Client: A methionine on a target strand, next to a second methionine in a loop, marks the site I am asking about. The target is a DUF2147 domain-containing protein from Bacteroidota, and the binder is a helical miniprotein of 65 residues.

The target sequence is: MKNFFKTARVIFPLIFILLSMNMKAQTSEDKLIGKWTNEGKTRVIEFVKNGTSYDAIIRKAEDAGLIGKKQISGLKSSGKDSYIDGTVYIIKKGKTASCSAQITKDGLLNIKASYGMMSKTQVWTRL

The starting binder is: SEAERRLRRAALAYARSFMEDQNEALAEEPDEEELERQFERLFRAALEDPELAEKFLRFEERLQQ

Predicted structure:
């Protein structure tokens, strides 16, 4: 009577824990995947996998019209914690720049935008 | 010289335009010290590279339309 209800109650929480661990393990193996915010915390981007490359989708912005648009596309892994050959979008001006990224030992994300000989690196933190 | 002053102005305009684009794209605040560094680097490079100098001068001409 009560014994089979006890067994069912134990099994149910165990299944939930296992599902949670699997989701975390999958995310932790791809360090770029997930949400990142800029220094001022006015922008959030989410990296997602798109085939063999990564895109970053705007999830928070001061201009709400930007939410859901691609901030970065086509970024490709080039080694441990390094990513190259991406595109950064200057969405309001219809312009693009080249993009690369590096995850530092401290877990920060350096995003480098380049155009010609100009470049600028910005530091993002994981959410 | 007049040519040097014109090139300096063109390199500054080019650097400022890039910085404004990147600040807008990545939600950054203006940084005048970084602008000065980028301008100086571009100007020095253009003194040694005629194609780069022409690129800056054409860019500035388009701004004056």
């Amino acid at each position: 009577m009560k014994n089979f209800f006890k067994t069912a109650r134990v099994i149910f929480p165990l299944i939930f824990i296992l599902l949670s661990m699997n989701m975390k393990a999958q995310t932790s193996e791809d360090k770029l995947i997930g949400k990142w915010t800029n220094e001022g915390k006015t922008r959030v981007i989410e990296f997602v996998k798109n085939g063999t490359s990564y895109d970053a989708i705007i999830r928070k912005a001061e201009d709400a019209g930007l939410i859901g648009k691609k901030q970065i596309s086509g970024l490709k892994s080039s080694g441990k914690d390094s990513y190259i050959d991406g595109t950064v979008y200057i969405i309001k001006k219809g312009k693009t720049a080249s993009c690369s990224a590096q995850i530092t030992k401290d877990g920060l994300l350096n995003i480098k935008a380049s155009y010609g000989m100009m470049s600028k690196t910005q530091v993002w933190t994981r959410l | 010289s007049e040519a040097e002053r014109r090139l300096r102005r063109a390199a500054l305009a080019y650097a400022r335009s890039f910085m404004e684009d990147q600040n807008e794209a990545l939600a950054e605040e203006p940084d005048e010290e970084e602008l000065e560094r980028q301008f100086e680097r571009l100007f020095r490079a253009a003194l040694e590279d005629p194609e780069l100098a022409e690129k800056f001068l054409r860019f500035e001409e388009r701004l004056q339309q």

How do they fit together?

Consultant: Every structure and every change in binding here comes from computation, and none from laboratory measurement. The binder's second helix lies against those methionines, target Met117 and Met118. Its first helix and the following loop cover nonpolar target residues such as Ile90 and Tyr115, along with the positively charged Lys92, Lys93 and Lys120. Each mutant is built on the working design, meaning the best binder so far, and is compared with it.

Client: Binder Leu42, in the second helix, rests against both methionines. What happens with leucine 42 to tryptophan?

Consultant: That edit is predicted to impair binding. The mutant cannot be placed reliably on the target, so its contacts are unknown. The broad indole ring may be too large for a space that accommodates leucine.

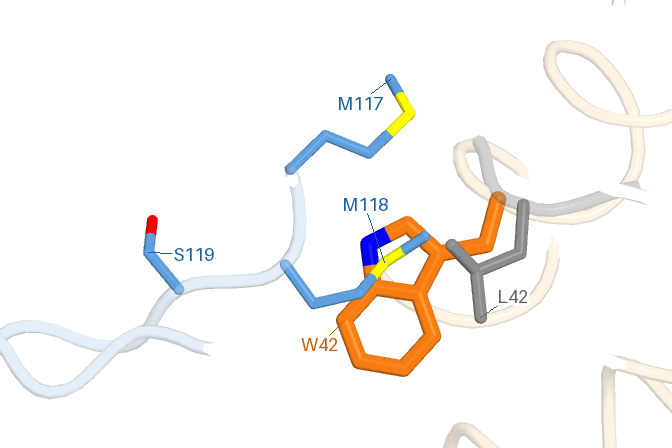
Leucine 42 to tryptophan near target Met117 and Met118, with the old side chain gray, the new one orange and target residues blue. Each close-up shows one of several predicted models, with close polar atoms joined by dashes; the discussion ignores those that don't recur across predictions.

Client: What about alanine 15 to glycine together with leucine 26 to lysine, both in the first helix?

Consultant: Ala15 only grazes target Met118, while Leu26 nestles against target Gln71, Val88, Gln122 and Trp124 and makes a backbone hydrogen bond to Gln122. This mutant is far less likely to bind, by the model, and has no dependable placement. Glycine could loosen the helix, and lysine could bring charge into partly nonpolar surroundings, but the two effects cannot be separated.

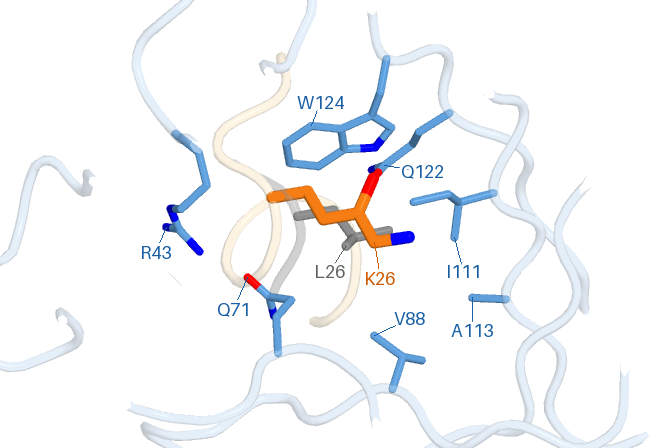
Leucine 26 to lysine, with target Gln71, Val88, Ile111, Gln122 and Trp124.

Client: Ala45, in the binder's second helix, touches target Met117. How does alanine 45 to phenylalanine fare?

Consultant: It is predicted to be neutral and is not kept. The ring touches the same methionine, while binder Glu28 loses its packing against target Lys120. There seems to be room for bulk here, but the ring finds no additional partner.

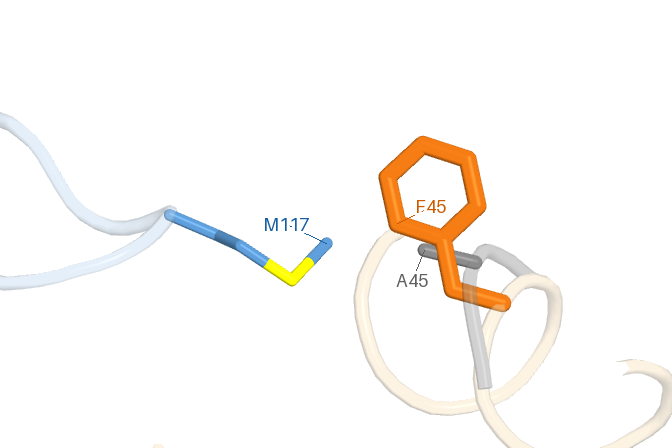
Alanine 45 to phenylalanine beside target Met117.

Client: Suppose phenylalanine 18 to leucine is paired with glutamate 28 to leucine.

Consultant: Phe18, in the first helix, lies across target Tyr115, Met118, Ser119 and Lys120. Glu28, in the loop, forms a salt bridge with target Lys120 and a hydrogen bond with Gln122. With both replaced, the modelled interface deteriorates. No trustworthy arrangement emerges, so the cost could come from either leucine or from their combination.

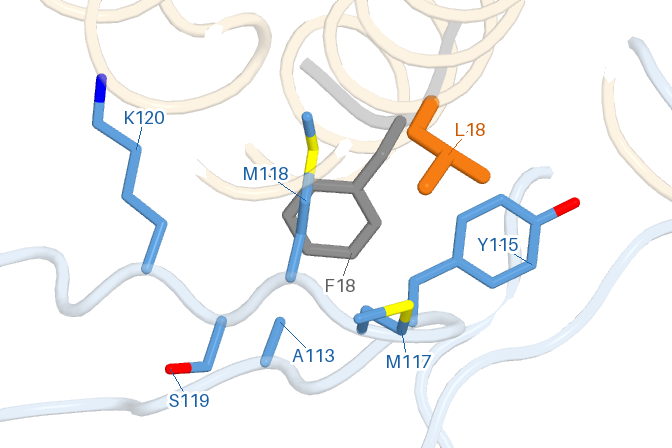
Phenylalanine 18 to leucine among target Tyr115, Met118, Ser119 and Lys120.

Client: Binder Glu24 leans on target Lys92 from late in the first helix. What does glutamate 24 to proline do?

Consultant: It is predicted to be strongly deleterious, and the binder's position becomes uncertain. Proline lacks the backbone amide hydrogen that a helix uses, so it plausibly distorts the turn that presents binder Ala25 and Leu26.

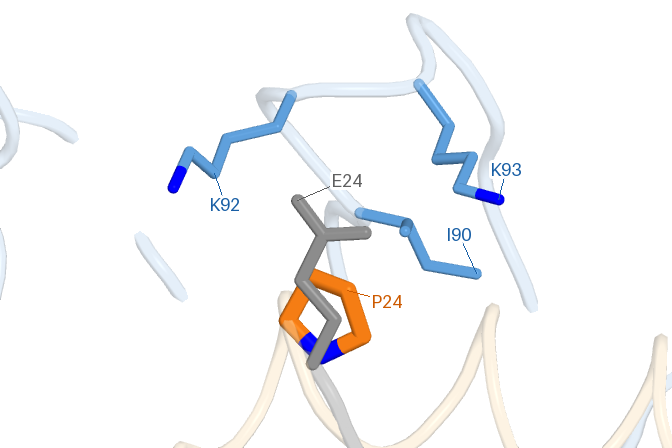
Glutamate 24 to proline near target Ile90, Lys92 and Lys93.

Client: And glutamine 38 to leucine, in the second helix?

Consultant: Gln38 contacts target Met118 and hydrogen-bonds to the backbone of Ser119. The mutant is less likely to bind, by the model. Its contacts are unresolved, but a leucine side chain cannot make that hydrogen bond, which may account for the loss.

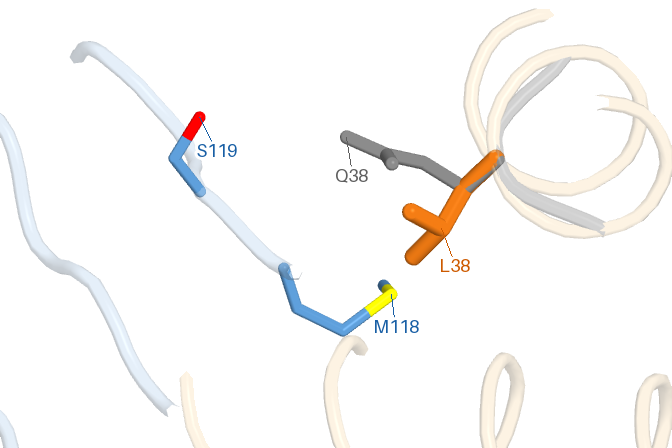
Glutamine 38 to leucine, overlaid on the working design's pose, with target Met118 and Ser119.

Client: Return to the binder ring that covers target Tyr115 and Met118. What about phenylalanine 18 to aspartate alone?

Consultant: This is predicted to impair binding, and it leaves no clear docking arrangement. A short, charged side chain is probably a poor partner for an aromatic ring and a methionine, since it gives up water and gets little in return.

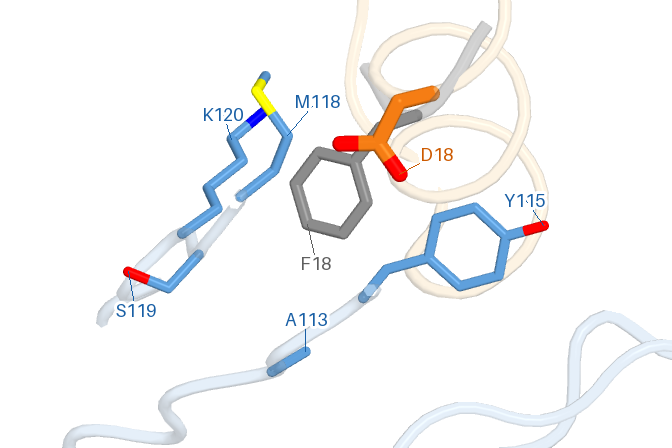
Phenylalanine 18 to aspartate, with target Ala113, Tyr115, Met118 and Lys120.

Client: How about alanine 25 to phenylalanine?

Consultant: Ala25, near the end of the first helix, sits against target Ile90, and its backbone hydrogen-bonds to target Arg43 and Gln71. The modelled interface deteriorates with this edit. The new contacts cannot be read with confidence, but where the backbone comes so close, a ring may simply not fit.

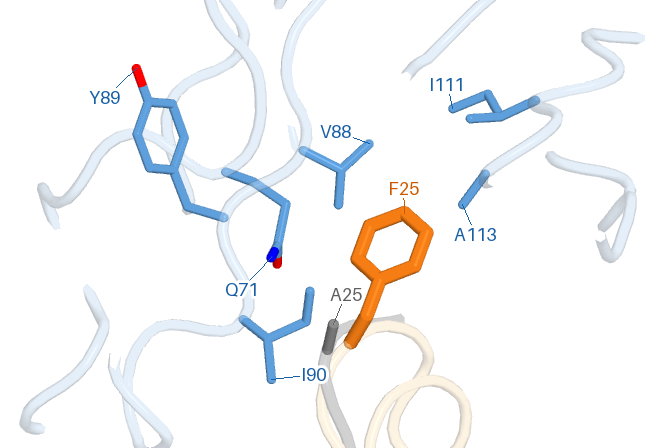
Alanine 25 to phenylalanine facing target Gln71, Val88, Tyr89 and Ile90.

Client: Take alanine 25 to glycine with leucine 42 to glutamate, changing the side chains that meet target Ile90 and the methionine pair.

Consultant: Together they are predicted to impair binding severely, with no reliable complex to inspect. Glycine removes a methyl group and favors helices less, while glutamate puts charge against nonpolar side chains. Either or both could be responsible.

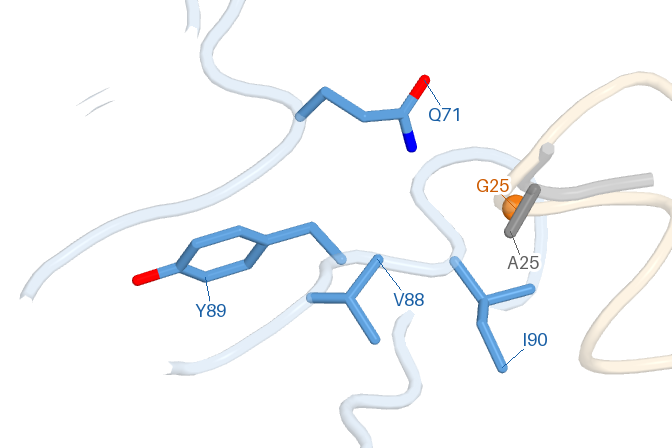
Alanine 25 to glycine beside target Gln71, Val88, Tyr89 and Ile90.

Client: Binder Asp21, in the first helix, touches target Ile90 and forms salt bridges with Lys93 and Lys95. What follows from aspartate 21 to tyrosine?

Consultant: The modelled interface deteriorates sharply, and the binder has no well-defined position. The salt bridges are necessarily lost, but that need not be the cause, as a bulky ring could crowd the target around Ile90.

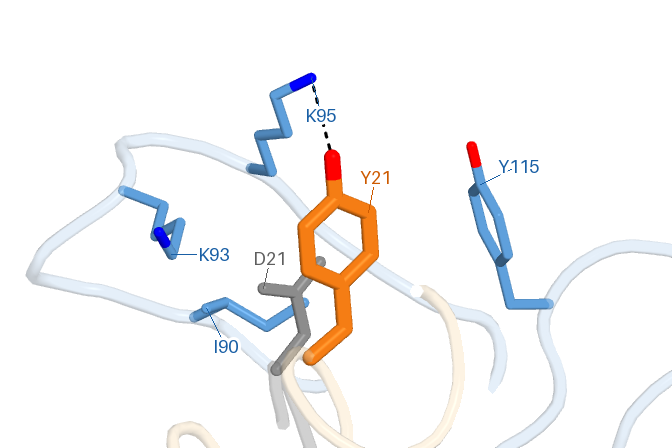
Aspartate 21 to tyrosine among target Ile90, Lys93, Lys95 and Tyr115.

Client: What about arginine 41 to phenylalanine, in the second helix?

Consultant: Arg41 donates a hydrogen bond to the backbone of target Met117. By the model, the mutant is about as likely to bind as before. The ring now rests on Met117, so nonpolar contact may offset the lost bond. The starting binder remains the working design.

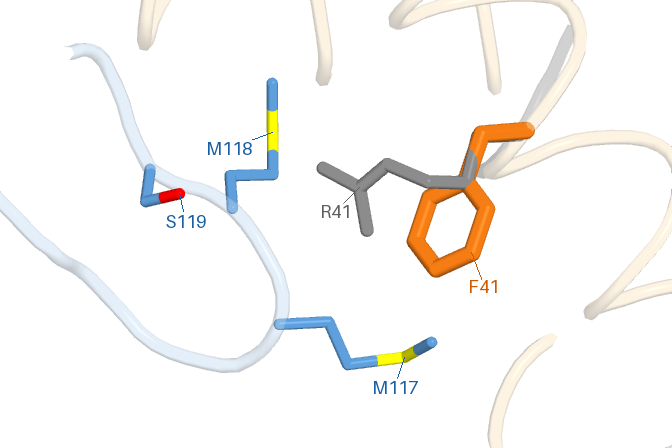
Arginine 41 to phenylalanine near target Met117, Met118 and Ser119.

Client: Back at the binder position that leans on target Lys92, how does glutamate 24 to tyrosine do?

Consultant: It is predicted to be deleterious. The geometry is too uncertain to show why. Both tyrosine and proline remove a negative charge near the target's lysines, so an acidic side chain may suit this position.

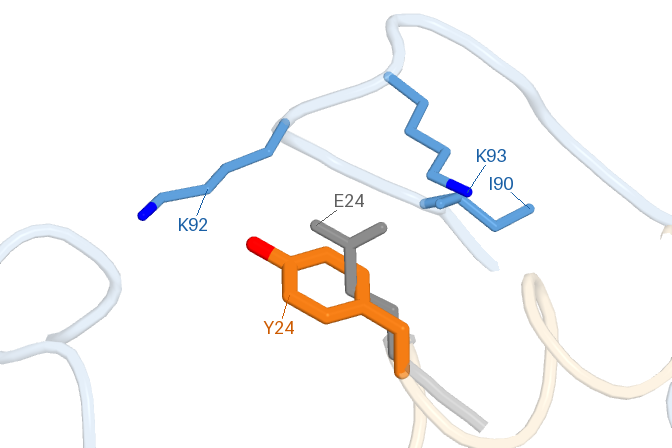
Glutamate 24 to tyrosine, with target Ile90, Lys92 and Lys93.

Client: And glutamine 22 to leucine, in the first helix?

Consultant: Gln22 only brushes target Val88, Ile90, Ala97, Ala113 and Lys120. The edit is predicted to improve binding greatly, and this mutant becomes the working design. Leu22 settles against target Ala113, Tyr115, Met118 and Ser119, probably because a hydrocarbon suits this largely nonpolar patch better than an amide does.

Its neighbors adjust too. Binder Met19 gains contact with target Met118 as binder Tyr14 loses it, binder Phe18 trades target Ser119 and Lys120 for Gly116, and binder Asp21 now presses against target Lys93.

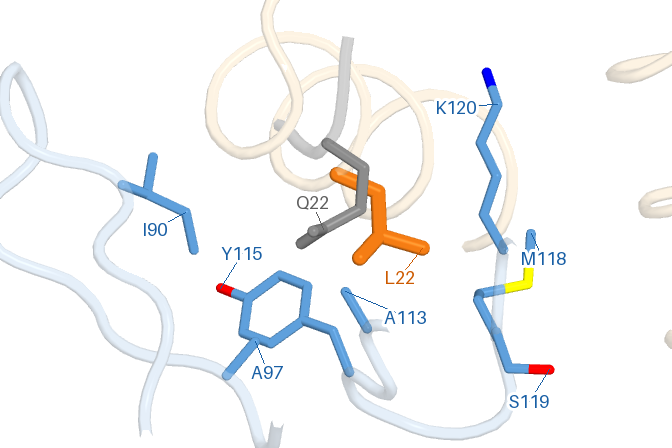
Glutamine 22 to leucine among target Ile90, Ala113, Tyr115, Met118 and Ser119.

Client: With Leu22 in place, what does leucine 26 to glutamine do?

Consultant: Leu26 now touches target Ala113, Lys120 and Gln122, with its backbone hydrogen-bonded to Gln122. The edit is predicted to be neutral, so Leu26 stays. Glutamine keeps both interactions with Gln122 and gives up the others, suggesting that the backbone bond may matter more here than a strictly nonpolar side chain.

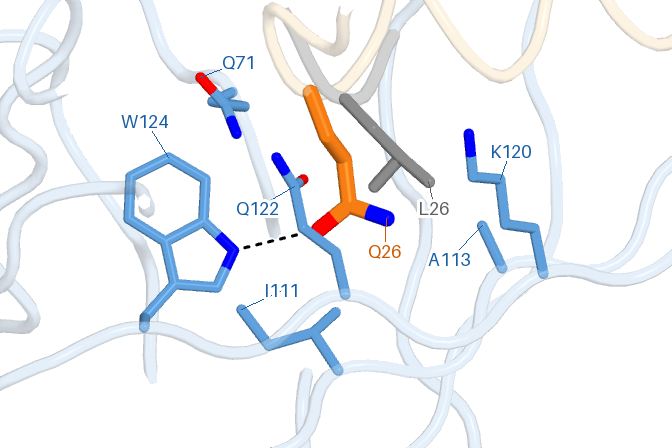
Leucine 26 to glutamine near target Ala113, Lys120, Gln122 and Trp124.

Client: Binder Leu22 occupies the patch around target Ala113 and Tyr115. What about leucine 22 to phenylalanine?

Consultant: That mutant is less likely to bind, by the model. The ring meets target Ala113 and Lys120 but no longer Tyr115, Met118 or Ser119. Binder Asp21 loses its packing against target Lys93 and a hydrogen bond to Tyr115, and binder Leu26 leaves target Ala113. Although binder Tyr14 and Ala25 regain contacts, the ring seems to seat the helix less well than leucine, which is retained.

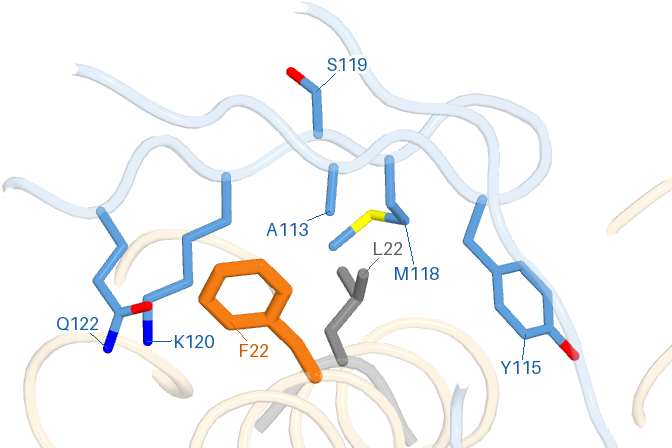
Leucine 22 to phenylalanine, with target Ala113, Tyr115, Met118 and Lys120.

Client: Consider phenylalanine 18 to valine together with aspartate 21 to glycine.

Consultant: In the working design, Phe18 touches target Tyr115 and Gly116. Asp21 lies against target Ile90, Lys93 and Tyr115, with salt bridges to Lys93 and Lys95 and a hydrogen bond to Tyr115. The pair is predicted to be beneficial, and both edits are carried forward.

Val18 contacts target Tyr115 and Met118, while Gly21 scarcely reaches Ile90 and Lys93. Binder Ala15 and Asn23 pick up target Met118 and Lys120 respectively, and the backbone of binder Ala27 bonds to target Asn38. Meanwhile, binder Leu22 loses target Tyr115 and Met118, and binder Glu34 its packing against target Lys120. Smaller side chains may let the helix settle differently, but the contacts do not clearly explain the gain, and neither edit can be credited alone.

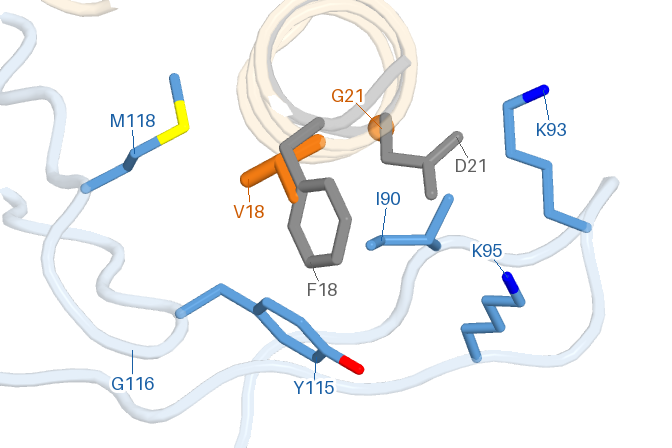
Phenylalanine 18 to valine and aspartate 21 to glycine near target Ile90, Lys93, Tyr115 and Met118.

Client: What happens with glutamate 28 to alanine, in the loop?

Consultant: At this stage Glu28 touches target Lys120 and Gln122 and hydrogen-bonds to Gln122, without its original salt bridge. The modelled interface improves greatly, and the edit joins the working design. Ala28 still touches target Gln122. Binder Glu24 gains a salt bridge and a backbone hydrogen bond with target Arg43, giving up a bond to the backbone of target Lys92, and binder Ala27 closes against target Asn38. Packing is lost between binder Leu22 and target Ala113, and between binder Asn23 and target Lys120. A small side chain plausibly lets the loop and helix end fit better against target Asn38 and Arg43.

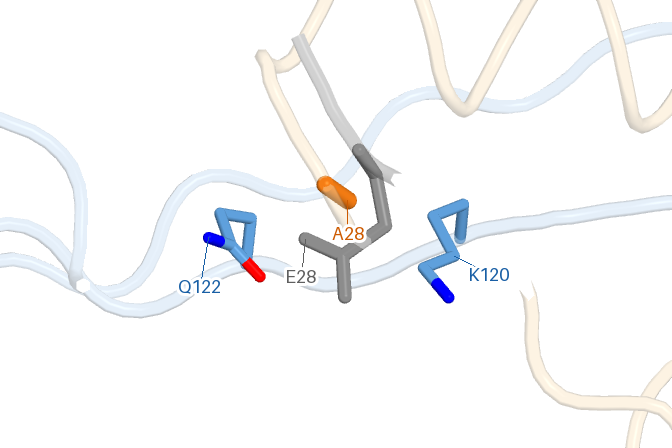
Glutamate 28 to alanine beside target Lys120 and Gln122.

Client: Which design ranks highest overall?

Consultant: The one combining phenylalanine 18 to valine, aspartate 21 to glycine, glutamine 22 to leucine and glutamate 28 to alanine. It is far more likely to bind than the start, by the model, and its interface is predicted with confidence.

Its sequence is: SEAERRLRRAALAYARSVMEGLNEALAAEPDEEELERQFERLFRAALEDPELAEKFLRFEERLQQ

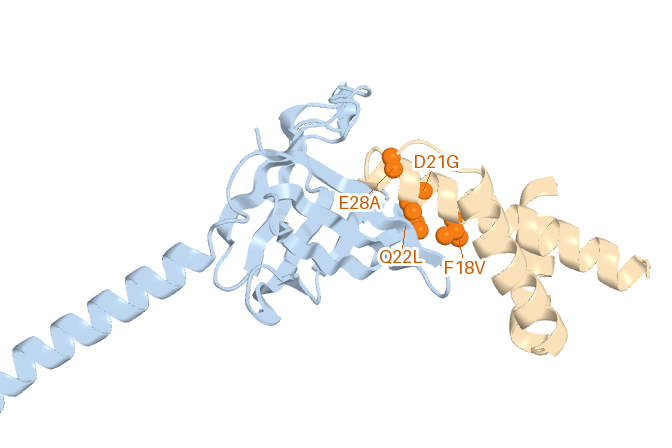
The whole final complex, with the target pale blue, the binder pale orange and side chains that differ from the start as orange spheres.

Client: So what does this target want from a binder?

Consultant: The predictions most clearly favor leucine at binder position 22, over glutamine or phenylalanine, and a small alanine at 28 beside target Gln122. Valine at 18 and glycine at 21 are favored as a pair. Around the end of the first helix, they favor glutamate at 24 for target Arg43, alanine at 25 against target Ile90, and a backbone able to hydrogen-bond with target Asn38, Gln71 and Gln122. On the second helix, they favor glutamine at 38 for the backbone of target Ser119 and leucine at 42 against the methionines.

Glutamine at 26 and phenylalanine at 41 or 45 are tolerated without predicted gain. The predictions argue against aromatic bulk at 21, 22, 24, 25 and 42, aspartate at 18, leucine at 38 and proline at 24. Overall, they favor compact nonpolar side chains on the target's nonpolar patches, with polar partners for its exposed backbone and Arg43.